# A nanobody against a bacterial XRE family regulator

A glycine flanked by two leucines sits just past the end of a helix in this bacterial XRE family transcriptional regulator. Lacking a side chain, it lets a binder come close to the target's backbone. Around it lie more leucines, with charged residues at the rim.

Target sequence: MPGPRTGGKEGFRGLRPVSGKEAEKIKVEPNNVRKIREGLLMSKAELARRAKLSVLTIDRVEKGMACRMDTKRKIILSLGLALSDRDKVFRD

Starting nanobody: QVQLVETGGGLVQPGGSLKLSCAASGSTSGIDAMGWYRQAPGKQRELVATMNPDGIILSEDSVKGRFTISRDNAKNTVYLQMNSLKPEDTAVYYCNAVVRIGGPRQYWGQGTQVTVSS

Backbone model:
């Protein structure tokens, strides 16, 4: 959790600017998609095309954002790996 | 729609060599990566090596320098030259192919037994 604001005086705790750090609470789960893709000399656009996913989806997955198992399957296969390699690609 | 047939397995002494072959037949349009996996008794199937059509290889660290994957794209055939074999290489070796036309799919062969025994 981003650090709580300092406790304040009683009564009025009105509108204080929220620090940009609360935007950083987005859960991420590290994975090896980018590392493997780059080792294959493959662009995000090429991986997206092979997986039949958007480039935005590939970018979000590489940043560790949650995705459905079907998305994970498509990515694993599109990297040229078998589904049995899931743990090498996704650490979940 | 894609059938994979492995050959070349057998019994060999430690330090020996084997060459595995896997030929793909059927609807082979759109085959992308081809490669080898192995499964020892009581273990999960694990990657040995895979190669994309452009020749880029992913391989397990434990076999680097001993195993060489190669591929004949015109014949839809992948090979695994295994040198300096060790008892821990004993496993069923499976061919895998990834096909990307119509969305990514994978196919497995039936496997070929490799036994390295002193």
């Amino acid at each position: 959790m981003p650090g709580p604001r300092t406790g304040g005086k009683e009564g009025f705790r009105g509108l204080r600017p929220v620090s940009g750090k609360e935007a950083e609470k987005i859960k991420v789960e590290p994975n090896n998609v980018r590392k493997i893709r780059e080792g294959l000399l493959m662009s995000k656009a090429e991986l997206a095309r092979r997986a039949k996913l958007s480039v935005l989806t590939i970018d979000r997955v590489e940043k560790g954002m949650a995705c459905r198992m079907d998305t994970k399957r498509k990515i694993i296969l599109s990297l040229g790996l078998a589904l049995s390699d899931r743990d090498k690609v996704f650490r979940d | 729609q894609v059938q994979l047939v492995e050959t070349g397995g057998g019994l060999v002494q430690p330090g020996g060599s084997l060459k595995l072959s896997c030929a793909a037949s059927g609807s082979t349009s759109g085959i992308d990566a081809m490669g080898w996996y192995r499964q020892a008794p009581g273990k999960q199937r694990e990657l040995v090596a895979t190669m994309n059509p452009d020749g880029i290889i992913l391989s397990e660290d434990s076999v680097k320098g001993r195993f060489t994957i190669s591929r004949d794209n015109a014949k839809n055939t992948v090979y695994l030259q295994m040198n300096s074999l060790k008892p821990e290489d004993t496993a069923v070796y499976y061919c895998n192919a990834v096909v990307r036309i119509g969305g990514p799919r994978q196919y497995w062969g039936q496997g070929t037994q490799v036994t390295v025994s002193s």

All structures and binding effects described here come from computation, and none has been checked by experiment. Numbering is sequential along each chain and follows no antibody scheme. Each candidate is built on, and compared with, the template: the best design up to that point.

## CDR2 and CDR3 on the target's leucines

The first candidate is I56L/L58V/N96R. In CDR2, Ile56 rests on the target's Leu40 and Leu41, and Leu58 on its Leu40 and Leu81, while Asn96 in CDR3 only brushes the target's Ala82. Predicted binding is greatly reduced, and no reliable complex emerges. Reshaping the hydrophobic pair or adding a long, charged arginine could each be responsible.

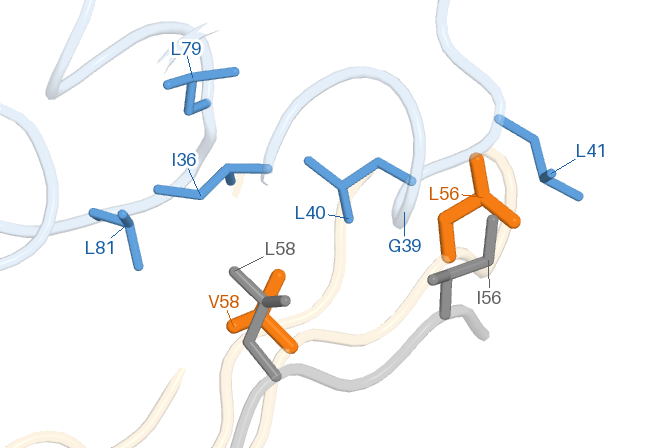
L58V and I56L beside the target's Leu40, Leu41 and Leu81, with old side chains in gray, new ones in orange and target residues in blue. The close-ups each come from a single predicted structure, whose polar contacts are dashed; the text counts only contacts that most of the models share.

A33T/P104R/Q106A starts from the same template. Ala33 in CDR1 lies against the target's Gly80, and Pro104 in CDR3 against its Lys74 and Leu77. Gln106 touches the target's Leu77, Ala82 and Leu83 and hydrogen-bonds to the Leu83 backbone. Predicted affinity decreases sharply, with no dependable placement of the binder. Crowding at Gly80, a positive charge near Lys74 and a lost hydrogen bond are all possible causes.

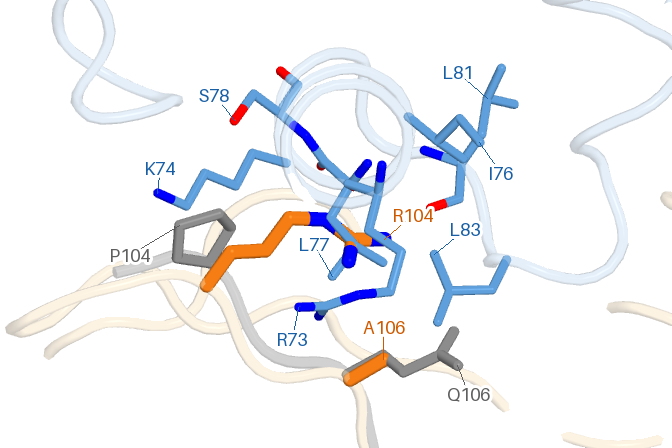
P104R and Q106A laid onto the template's pose, near the target's Lys74, Leu77 and Leu83.

Q106E changes the glutamine alone, at its place against the target's Leu77, Ala82 and Leu83. Predicted binding is improved, and this candidate becomes the template. Glu106 gives up Ala82 but keeps both leucines and the hydrogen bond to the Leu83 backbone. A carboxylate is a strong acceptor for a backbone NH, which may explain the gain.

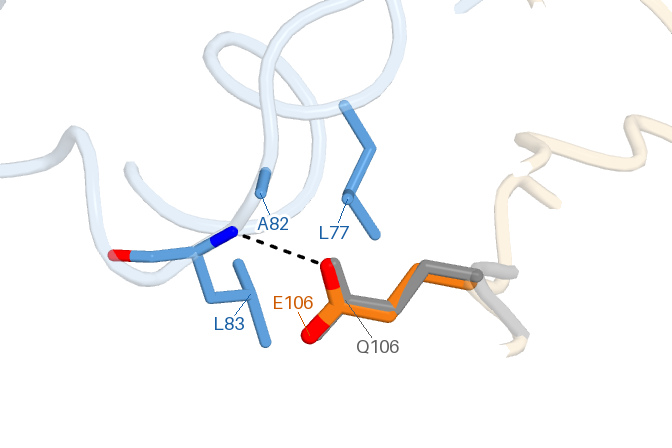
Q106E with the target's Leu77, Ala82 and Leu83.

D32L/L58K/E106Q alters Asp32 in CDR1, which forms a salt bridge with the target's Arg50, along with Leu58 on the Leu40 and Leu81 patch and the new glutamate at Leu83. The combination is predicted to be very harmful and yields no credible pose. Lysine is a poor chemical match for a leucine patch, but its effect cannot be separated from those of the other edits.

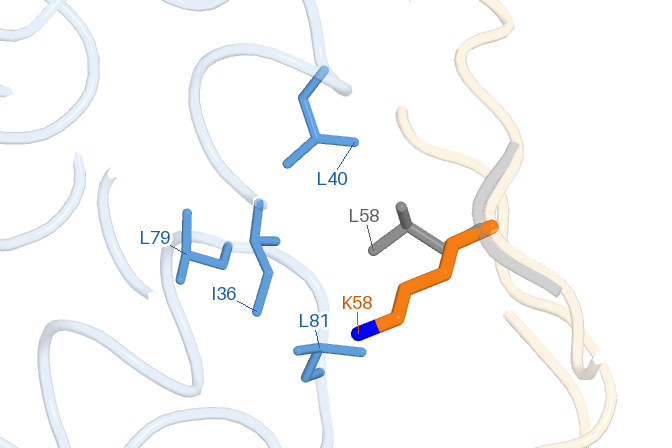
L58K laid onto the template's pose, facing the target's Leu40 and Leu81.

P104E replaces a proline that, in this template, contacts the target's Ala51, Lys74 and Leu77. Predicted affinity decreases steeply. Glu104 retains only Leu77 and forms no salt bridge with Lys74. A charged side chain probably sits poorly on this partly nonpolar surface, even with a lysine nearby.

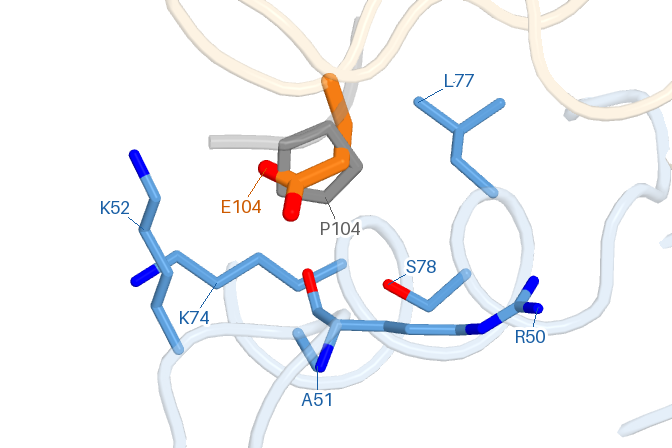
P104E among the target's Ala51, Lys74 and Leu77.

## The rim around the target's Arg50 and Lys52

In CDR2, D54G removes an aspartate that only grazes the target's Arg50. Predicted binding is essentially unchanged, so the template stays. Gly54 makes no lasting contact, and the aspartate seems to have contributed little despite its complementary charge.

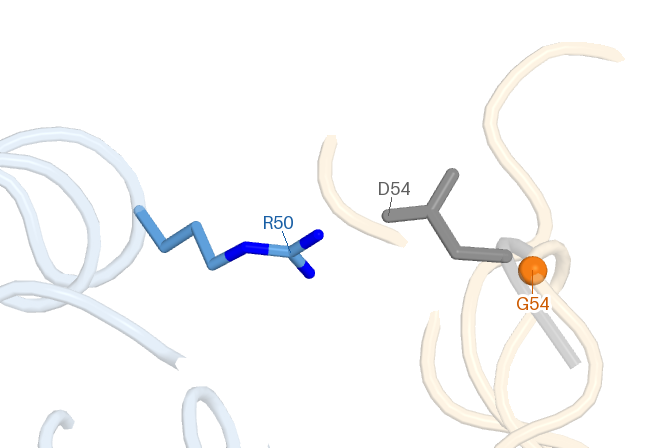
D54G near the target's Arg50.

D32L now appears by itself, replacing the aspartate of the salt bridge to the target's Arg50. The edit is predicted to be helpful and joins Q106E in the template. Leu32 packs against Arg50, and the binder's Arg100 no longer brings its positive charge close to that residue. An arginine has a long hydrocarbon stem, and covering it may be worth more than an exposed ion pair. The result also suggests that the trouble with D32L/L58K/E106Q lay in its other edits.

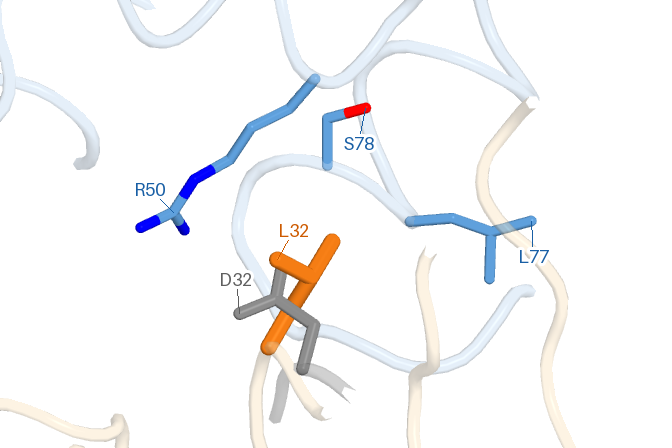
D32L with the target's Arg50, Leu77 and Ser78.

G103Q adds a side chain to a CDR3 glycine that has only a glancing contact with the target's Lys52. Predicted affinity stays about level, and the edit is not kept. Gln103 skims Lys52 and Lys74. The binder's Arg100 gains a hydrogen bond to the target's Arg50 backbone, while Pro104 loses Lys74, so small gains and losses may cancel.

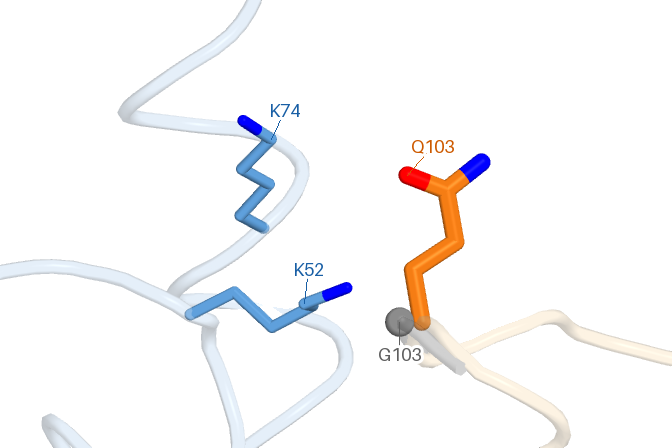
G103Q near the target's Lys52 and Lys74.

T28I/G30N/R100M changes two CDR1 residues that have no consistent target contact, together with Arg100 in CDR3, which lies on the target's Arg50 and hydrogen-bonds to its Arg49 backbone. Predicted affinity increases, and all three edits enter the template. Met100 keeps the packing on Arg50 without the hydrogen bond, Ile28 and Asn30 stay clear of the target, and Pro104 loses Lys74. Removing a positive charge beside the target's arginines is a plausible explanation, though no candidate isolates it.

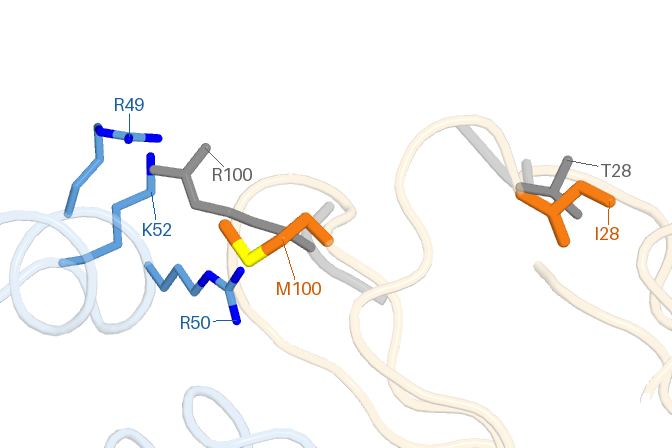
R100M and T28I, shown with the target's Arg49, Arg50 and Lys52.

## Along the target's Leu77 to Leu83 segment

A33P puts a proline in place of the alanine resting on the target's Gly80. Predicted binding is severely reduced, and the binder finds no convincing position. Proline adds bulk, restricts the backbone and removes an NH, any of which could disturb such a close approach.

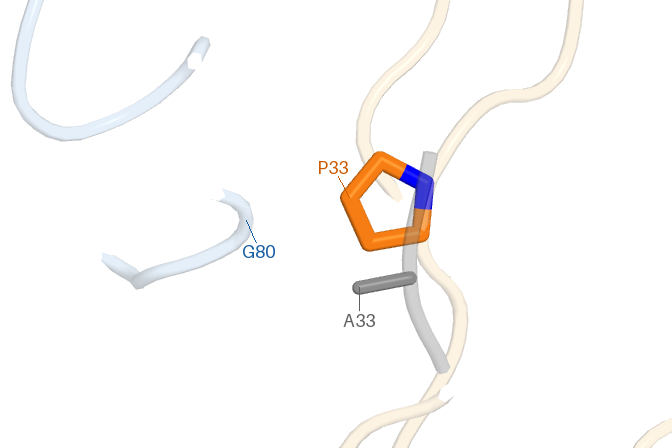
A33P opposite the target's Gly80.

E106Q restores the original glutamine where Glu106 touches the target's Leu77 and Leu83 and bonds to the Leu83 backbone. The reversal is predicted to be very harmful. The nanobody adopts a different pose, with Gln106 against the target's Gly39 and hydrogen-bonded to its Ile36 backbone. Glutamate may help hold the binder in place, although glutamine managed the original pose in the starting design, so the effect seems to depend on the surrounding sequence.

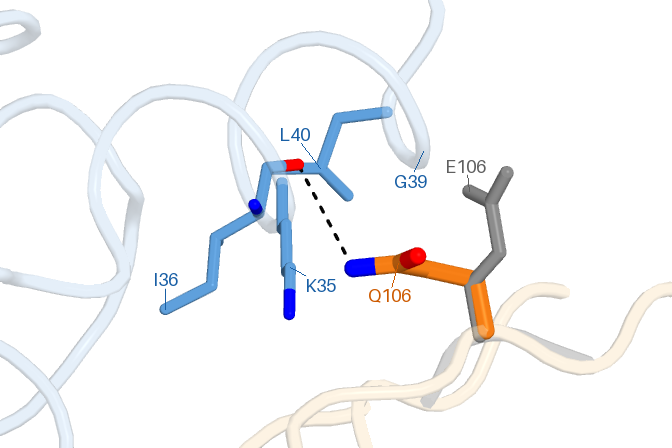
E106Q near the target's Ile36 and Gly39, with the old binder laid onto the new pose.

L58R/P104L/R105G changes Leu58 on the target's Leu40 and Leu81, Pro104 on its Leu77, and Arg105, which just reaches Leu77. Predicted affinity decreases greatly, and no trustworthy complex forms. A charge on the leucine patch is again a suspect, but losing a proline and gaining a glycine could also loosen CDR3.

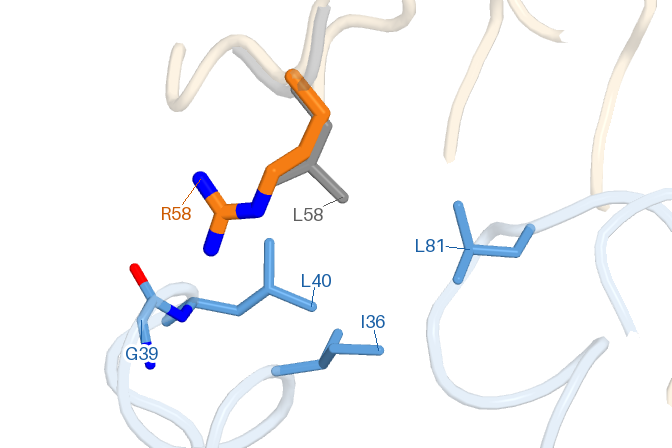
L58R laid onto the template's pose, by the target's Leu40 and Leu81.

With E106Y, an aromatic ring replaces the glutamate that meets the target's Leu77 and Leu83. Here too, predicted binding is much reduced. The pose changes, leaving Tyr106 against the target's Gly39. Both neutral replacements displace this template, which supports the idea that the carboxylate matters.

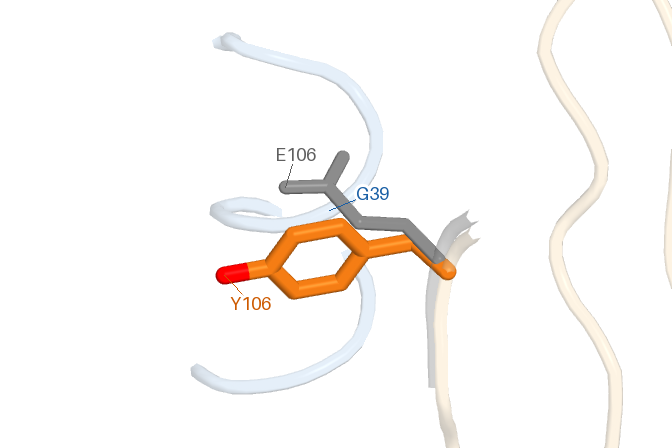
E106Y at the target's Gly39, with the old binder laid onto the new pose.

P104T exchanges the proline, now touching only the target's Leu77, for threonine. The swap is predicted to be harmless but brings no clear gain, and the template keeps proline. Thr104 contacts both Leu77 and Ser78. Set beside the earlier P104E, this suggests that a compact, uncharged side chain matters more than the ring itself.

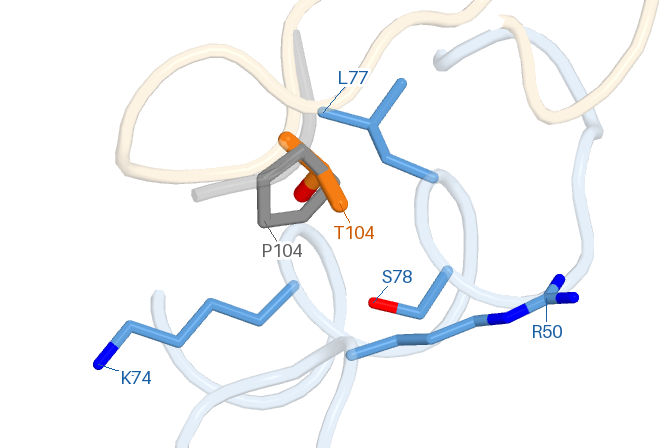
P104T beside the target's Leu77 and Ser78.

## The Leu40 patch and neighboring contacts

L58P is a lone edit to the leucine that spans the target's Leu40 and Leu81. A large decrease in predicted affinity follows, and the pose becomes uncertain. Proline has less reach and can distort a beta strand, so either lost packing or a disturbed binder backbone could be the cause.

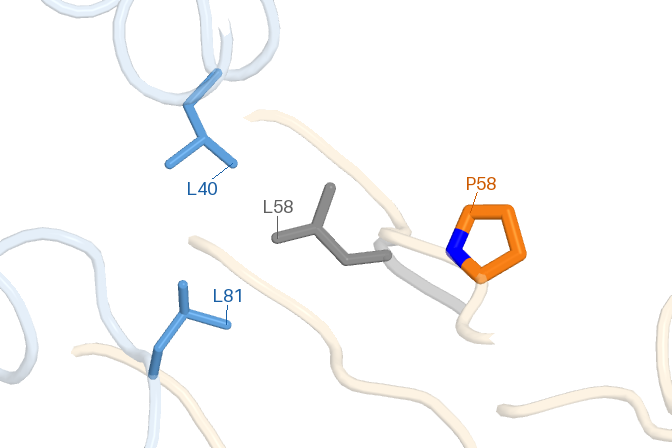
L58P laid onto the template's pose, opposite the target's Leu40 and Leu81.

A33Q/G102E/G103N enlarges three small residues. Ala33 sits on the target's Gly80, Gly102 makes a backbone hydrogen bond with its Lys52, and Gly103 lightly touches the same lysine. Predicted binding is strongly reduced, with no well-defined complex. Since position 103 accepted glutamine earlier, crowding at 33 or the loss of glycine's flexibility at 102 seems more likely to blame.

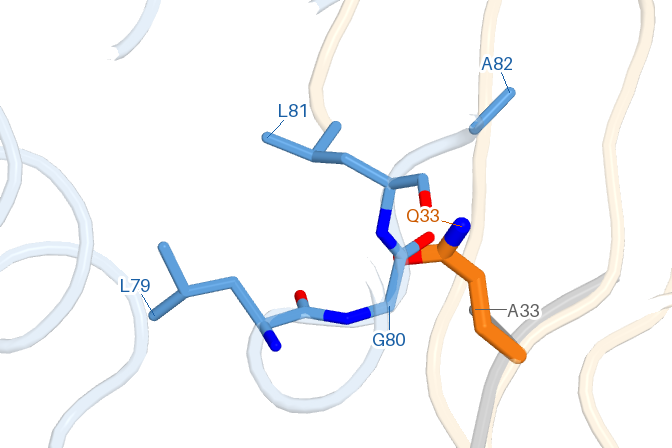
A33Q laid onto the template's pose, near the target's Gly80 and Leu81.

N52D/L58F/N96P combines edits at the binder's Asn52, which grazes the target's Leu40, at Leu58 on Leu40 and Leu81, and at Asn96, which lay at the edge of Ala82 in the starting design. Together they are predicted to be highly harmful, and the binder cannot be placed reliably. Phenylalanine may be too large for the patch, but a charge near Leu40 or a proline at the base of CDR3 could do as much damage.

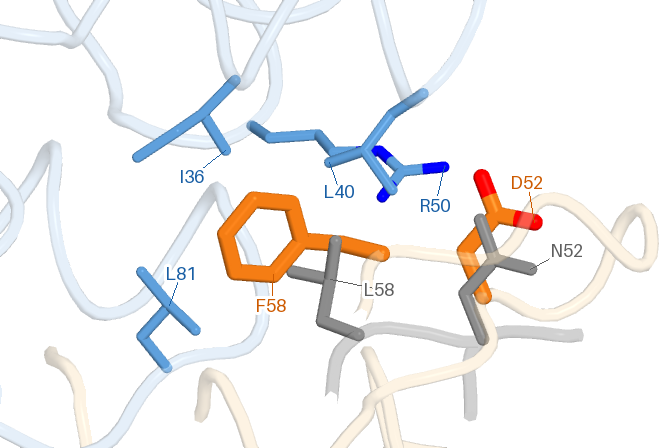
L58F and N52D with the target's Leu40, Arg50 and Leu81.

I56Y replaces the isoleucine that lies across the target's Leu40 and Leu41. Predicted affinity decreases by a wide margin. Tyr56 keeps Leu41 but loses Leu40, which suggests that a long, flat ring fits this pair less well than a compact, branched side chain.

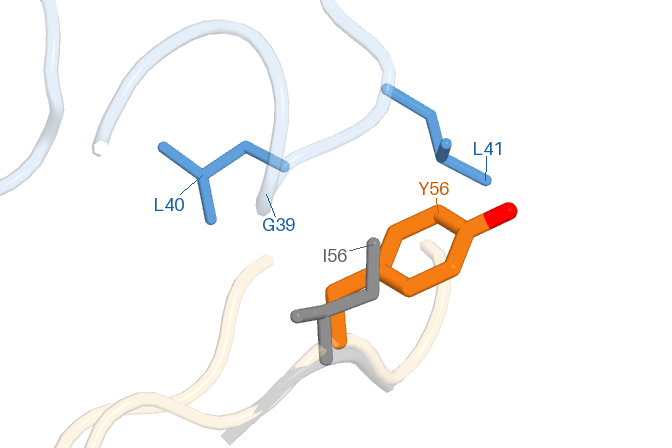
I56Y beside the target's Gly39, Leu40 and Leu41.

## What this target wants from a binder

The best design is T28I/G30N/D32L/R100M/Q106E. Its interface is modeled with confidence, and its predicted binding is greatly improved over the start.

Final nanobody: QVQLVETGGGLVQPGGSLKLSCAASGSISNILAMGWYRQAPGKQRELVATMNPDGIILSEDSVKGRFTISRDNAKNTVYLQMNSLKPEDTAVYYCNAVVMIGGPREYWGQGTQVTVSS

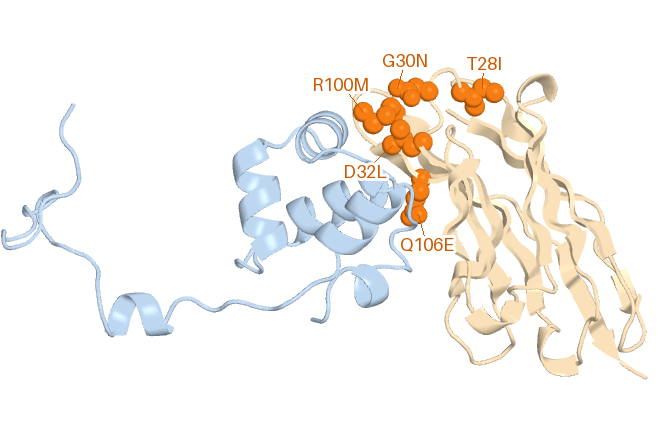
The whole final complex, with the target in pale blue, the binder in pale orange and side chains that differ from the start as orange spheres.

The predictions favor aliphatic side chains on the target's Leu40, Leu41 and Leu81, supplied by the binder's Ile56 and Leu58, and a small residue such as Ala33 opposite Gly80. Every candidate that alters these binder positions fares much worse, though only I56Y, L58P and A33P test them singly.

At the target's Leu83 backbone, the preferred partner is Glu106. Beside its Arg50, the models favor nonpolar packing from Leu32 and, less certainly, Met100. Against its Leu77, position 104 can be proline or threonine, while binder positions 54 and 103 show some freedom.

Other contacts persist without being tested singly. The binder's Tyr37 hydrogen-bonds to the target's Asp85 and Ala82 backbone, Trp108 covers Ala82, Val98 rests on Leu77 and Gly80, Glu60 pairs with Lys88, and Gly102 bonds through the backbone with Lys52.

The predictions argue against proline at binder positions 33 and 58, tyrosine at 56, glutamate at 104, and glutamine or tyrosine in place of Glu106. More tentatively, they discourage extra bulk at the target's Gly80 and positive charge on its leucine patch or beside its Arg50.